Reading mutations in a minibinder against shikimate kinase

The binder covers a largely helical surface of a Bacillaceae shikimate kinase, where a glycine-rich loop lies among hydrophobic patches and charged side chains. Structures and outcomes here are computed, so every verdict reflects a predicted interface and none a measured affinity.

Target sequence: MKTVYLTGFMGSGKTTVGALLGEALGVPVIDTDHVIEEQQGKRITEIFAEEGEAAFRAYEKDVLRTMPSFDAVVTTGGGLPMAAENRAYMAEHGTVVFLHCPLEVIFERLEGDETRPLFDAQKKEEMISLFQARLPHYQNCDLEVNTGGHAAQATVAHIVRSLQEKK

Starting binder: MSLEDFLKKIEDAFDDYEKDLEQFYKKHGDLDEEDAAEFSFLMLDKLFDKLEEEFFNYFFGDGGSFFDFFDFFNN

Predicted structure:
């Protein structure tokens, strides 16, 4: 089977869905950020801080092109699909699945914690604006799956069924 | 793992996020506003990745899922 690329904004469930999808398909799961960290011997945040954004985005482009074109699930960092060349590569070499969880839903779930609020109102607005700016690029995909209101297993079953129908 | 261990791991993830953010601004306080904003969003992206991992490990170890946990609290 062609490699499945999982994309999505932070909090979209890429890690959970990726793990369960790999199990359901009987294939390895490879996270591009993890591979970058292994290759560079540094955390992603350290790479960005010490070498800058351009260097980190170059690592993203390079690692993506080393991923298997068959028999894998590849999870990507939230910014990787923002580069047009990365989107074009994934579209050519696999099936792109965008996991769409509305960011407002994620914030509502987390704002119920009165002892440690995750974000103030301004930070939430900044993240909503970022998500809205990124959304058209995520939606340049083969399959968009709404993950809000669904169990991860149900999301995985939907993806598997959709992959079979496209074949 | 226990609920107490899980909550501690969540607290540690937030503490690490805050420390990393503080160290970044201490080292790069005169950075271009665009670069600082992009780093801030990368930091949040990695925080959410860590939180998802800890939720997955806790709830899937007991037969649950990360999305079931969030959906339960939103009903």

Mutations are always in the binder. Each mutant is built on and compared with the working design, the best so far.

The first mutant combines p.Phe14Ile, p.Glu38Met, p.Asp45Gln and p.Leu47Gln. Binder Phe14 rests on target Arg116 and Leu118, which binder Leu47 also grazes. Binder Glu38 pairs with target Arg57 and Arg134, while binder Asp45 touches target Met10 and hydrogen-bonds to the Gly78 backbone. Together, these mutations severely compromise predicted affinity and are dropped. No reliable binding arrangement emerges. Losing two interacting carboxylates may matter, but no single mutation can be blamed.

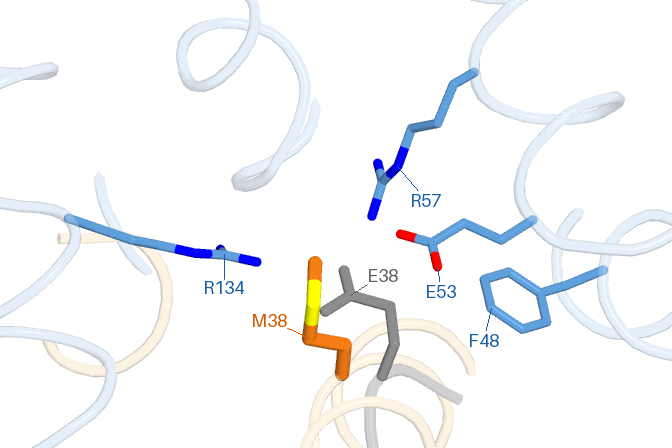
p.Glu38Met, overlaid on the earlier pose near target Phe48, Glu53, Arg57 and Arg134, with the old side chain gray, the new orange and target residues blue. Each close-up shows one of several predicted models, with close polar atoms joined by dashes; the discussion ignores those that don't recur across predictions.

Next, p.Phe56Leu replaces a ring lying against target Thr16. The variant shows essentially unchanged predicted binding and is not kept. The binder shifts, and leucine only brushes target Thr15, Thr16 and Ala19, suggesting that the ring is dispensable here.

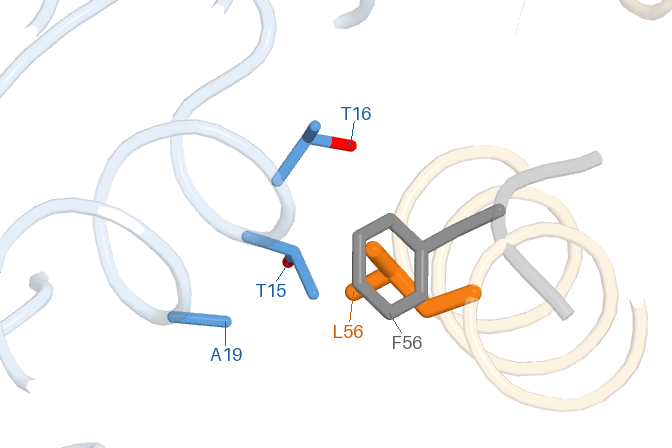
p.Phe56Leu beside target Thr15, Thr16 and Ala19.

In p.Glu11Arg, p.Phe14Tyr, p.Asp35Glu and p.Phe67Leu, the old residues respectively graze target Arg116, cover Arg116 and Leu118, sit near like-charged Glu53, and contact Ala151 and Ala152. Predicted affinity is about the same, so the working design stands. Binder Arg11 finds no stable partner, Tyr14 keeps both contacts, Glu35 reaches target Phe48, and binder Leu67 retains target Ala151. Small gains and losses may cancel.

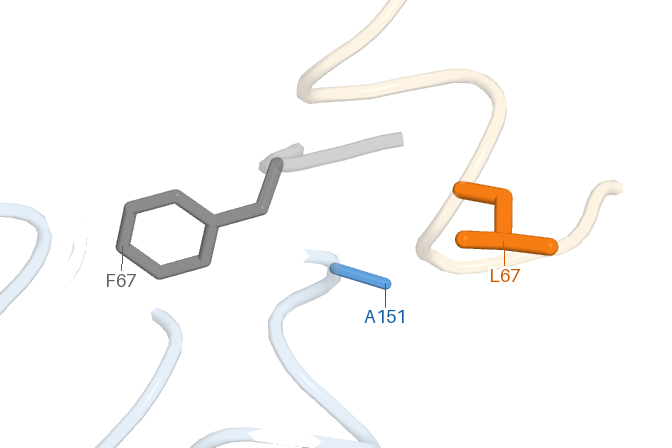
p.Phe67Leu near target Ala151, with the old binder overlaid on the new pose.

The pair p.Ser65Tyr and p.Asn74Arg changes loop residues that skim target Ala152 and Gln153, and Glu108, respectively. It may leave the binder about equally potent, by prediction, and is set aside. The binder repositions, its Tyr65 without a lasting contact and its Arg74 near the similarly positive target Arg109. Neither larger side chain seems to find a useful partner.

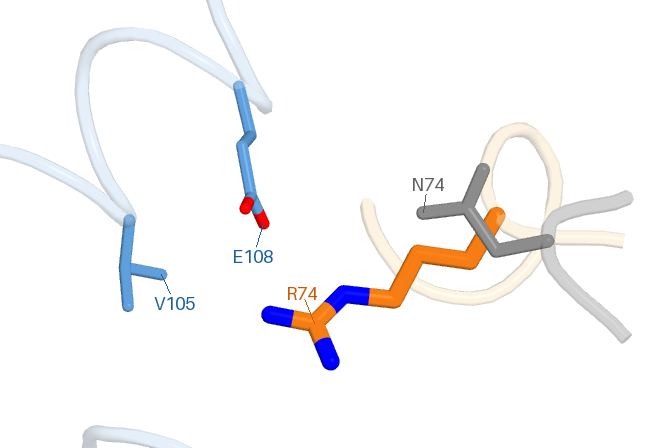
p.Asn74Arg near target Val105 and Glu108, with the old binder overlaid on the new pose.

With p.Asp15Met and p.Phe66Trp, the residues replaced are a salt-bridge partner of target Arg116 and a ring on target Thr16. If both were made, modelled binding would probably be little changed, and neither is retained. The binder moves, and neither new residue holds a contact, so the original interactions appear expendable.

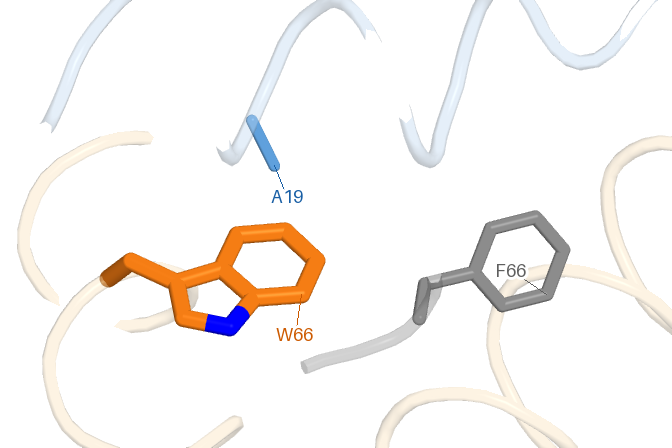
p.Phe66Trp near target Ala19, with the old binder overlaid on the new pose.

The mutation p.Leu44Ile alters a helix residue touching target Met10 and Lys123. It gives a predicted affinity that is roughly conserved, and leucine stays. Isoleucine keeps target Met10 and trades Lys123 for Phe119, so this greasy patch apparently accepts either shape.

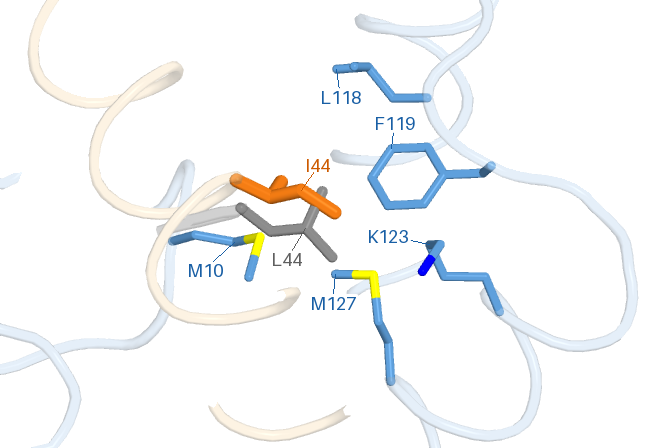
p.Leu44Ile among target Met10, Leu118, Phe119, Lys123 and Met127.

Now p.Phe60Arg replaces a loop ring resting on target Leu20. This variant shows better predicted binding and becomes the working design. Arginine forms a salt bridge with target Glu23, and binder Phe67 moves from target Ala151 toward Gly11 and Cys101. The charge pair, the loop rearrangement or both could explain the gain.

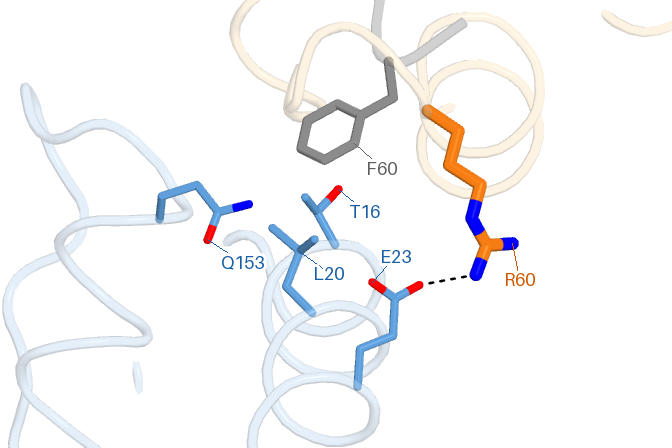
p.Phe60Arg with target Thr16, Leu20, Glu23 and Gln153.

Then come p.Glu52Asp and p.Phe66Tyr. Binder Glu52 lies against target Gly13, Thr15 and Thr16, hydrogen-bonding to the last, while binder Phe66 skims target Gly11 and Thr16. Predicted affinity is improved, and both are carried forward. Aspartate bonds to the backbones of both target threonines and to the Thr16 side chain, while tyrosine grazes target Leu110. A shorter carboxylate may fit these backbone NH groups better, though the mutations are not tested separately.

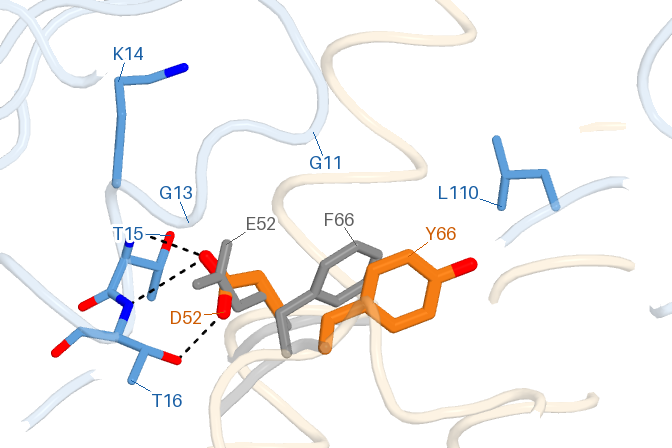
p.Glu52Asp and p.Phe66Tyr with target Gly11, Gly13, Lys14, Thr15, Thr16 and Leu110.

The pair p.Ser40Gln and p.Asp52Thr changes a serine hydrogen-bonded to target Lys123 and that same aspartate. The model suggests a far less potent binder, so both are discarded. No convincing complex forms. Threonine lacks the charge shared by glutamate and aspartate, a plausible cause, although the bulkier glutamine could also interfere.

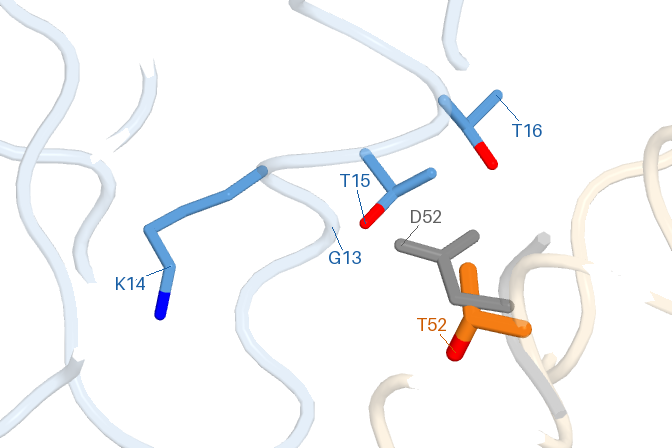
p.Asp52Thr beside target Gly13, Lys14, Thr15 and Thr16.

The mutation p.Gln23Asn shortens a first-helix residue with no persistent target contact. If it were made, predicted binding would probably be untouched, and it is not adopted. Asparagine also stays clear of the target, consistent with a position outside the interface.

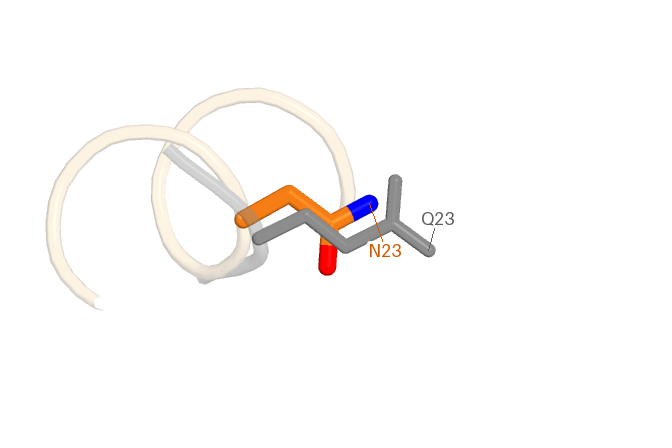
p.Gln23Asn, with no target residue close enough to draw.

In p.Leu47Phe and p.Arg60Ser, the leucine sits against target Leu118 and the arginine pairs with target Glu23. The combination compromises predicted affinity and is dropped. Phenylalanine still meets target Leu118, but serine has no partner, and binder Phe67 loses target Gly11 and Arg109. New contacts, including binder Tyr66 bonding to target Glu23, apparently cannot compensate. This fits a benefit from arginine, though the added ring may share the blame.

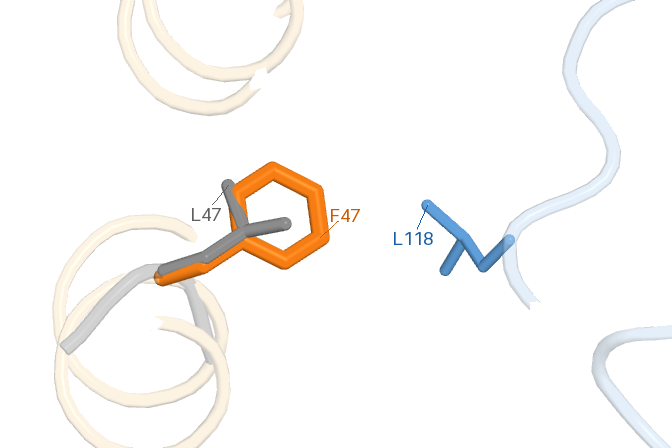
p.Leu47Phe beside target Leu118.

Next are p.Asp45Asn and p.Phe67Tyr. The aspartate touches target Met10 and bonds to the Gly78 backbone, and the phenylalanine lies against target Gly11, Ser12 and Arg109. This variant shows much poorer predicted binding and is rejected. Asparagine keeps Met10 but loses the Gly78 bond, while tyrosine adds hydrogen bonds to the target backbone from Gly11 to Gly13. Both mutants that neutralize binder position 45 fare badly, hinting that its charge matters, though each carries other mutations.

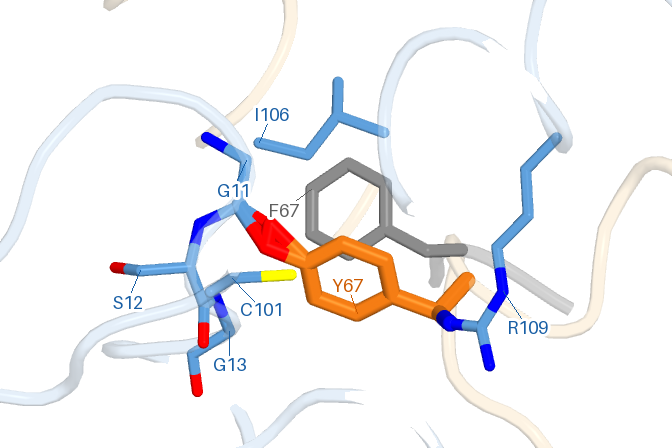
p.Phe67Tyr with target Gly11, Ser12, Gly13, Cys101, Ile106 and Arg109.

Another mutant combines p.Glu11Asp, p.Met43Ala, p.Asp45Glu and p.Phe70Pro. In order, the old residues graze target Arg116, rest on Thr45, engage Met10 and Gly78, and cover Arg109, Leu110 and Asp113. Predicted affinity is improved, and all four enter the working design. Binder Asp11 takes over salt bridging to target Arg116 from binder Asp15 and Glu18. Glutamate preserves the contacts of position 45, alanine only brushes target Thr45, and proline has no regular partner. These contacts do not clearly explain the gain.

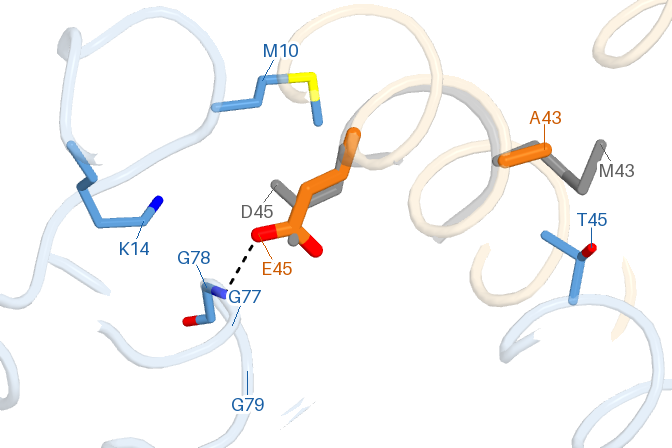
p.Asp45Glu and p.Met43Ala with target Met10, Lys14, Thr45 and Gly77 to Gly79.

With p.Lys27Ile and p.Asp35Leu, the lysine being replaced skims target Ala49 and Glu50, and the aspartate sits near negative target Glu53. The pair may make the binder more potent, according to the prediction, and is kept. Isoleucine settles against target Ala49 and leucine against target Phe48, while binder Glu45 gains a salt bridge to target Lys14. Added hydrophobic contact and less repulsion are likely contributors. Glutamate at binder position 35 also reached that ring earlier, but kept the charge.

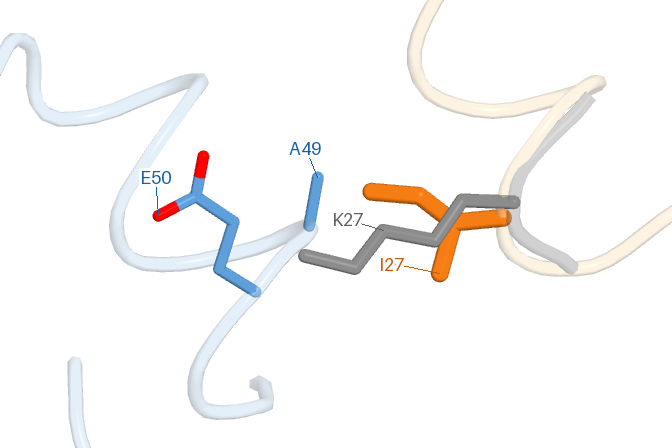
p.Lys27Ile beside target Ala49 and Glu50.

The set p.Tyr17Trp, p.Ile27Leu, p.Leu42Met and p.Ala43His replaces residues that respectively graze target Leu118, touch Ala49, nestle among target Ile44, Thr45, Phe48 and Phe56, and brush Thr45. If these were made, modelled binding would probably be badly compromised, so none is kept. Tryptophan meets Leu118 more fully, leucine adds Glu50, methionine loses target Phe56, and histidine still only brushes Thr45. Binder Phe41 and Leu44 lose target Met10 and Phe119, respectively, suggesting disturbed central packing, with no single culprit identifiable.

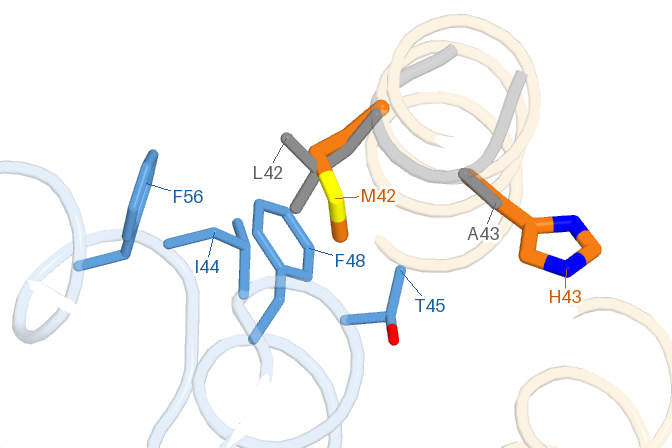
p.Leu42Met and p.Ala43His with target Ile44, Thr45, Phe48 and Phe56.

The best design overall carries p.Glu11Asp, p.Lys27Ile, p.Asp35Leu, p.Met43Ala, p.Asp45Glu, p.Glu52Asp, p.Phe60Arg, p.Phe66Tyr and p.Phe70Pro. It is predicted to bind far better than the start, with a confidently modelled interface.

Final binder: MSLEDFLKKIDDAFDDYEKDLEQFYKIHGDLDEELAAEFSFLALEKLFDKLDEEFFNYFRGDGGSYFDFPDFFNN

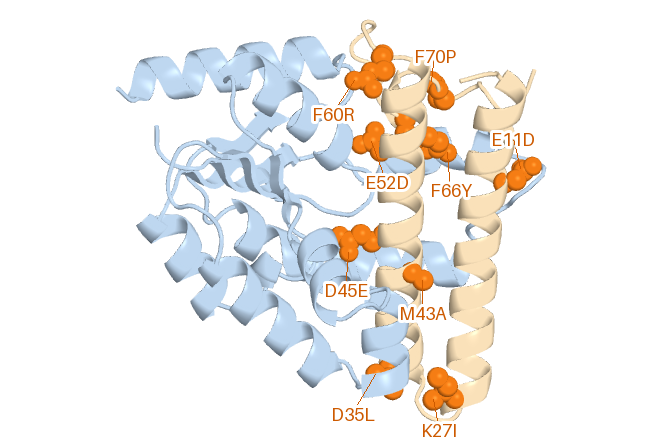
The final complex, with the target pale blue, the binder pale orange and side chains that differ from the start as orange spheres.

The predictions favor two acidic anchors on the binder's second helix: Glu45 by target Lys14 and Gly78, and Asp52 against target Thr15 and Thr16. Around them, they favor hydrophobic side chains. Binder Phe41, Leu44, Leu47 and Phe48 cover the patch around target Met10 and Leu118, while binder Ile27, Leu35, Phe39 and Leu42 cover the target surface from Ile44 to Ala49. At the edges, binder Asp11 and Asp20 pair with target Arg116 and Arg43, and binder Phe67 lies against the glycine-rich loop. Arginine at binder position 60 is the only mutation shown to improve the prediction alone, although its bridge to target Glu23 is not evident in the final model.

The predictions argue against neutralizing either anchor, and more tentatively against an acid at binder position 35 or reshaping the snug contact at binder Leu42. Those cautions come from combined mutations, so they remain inferences.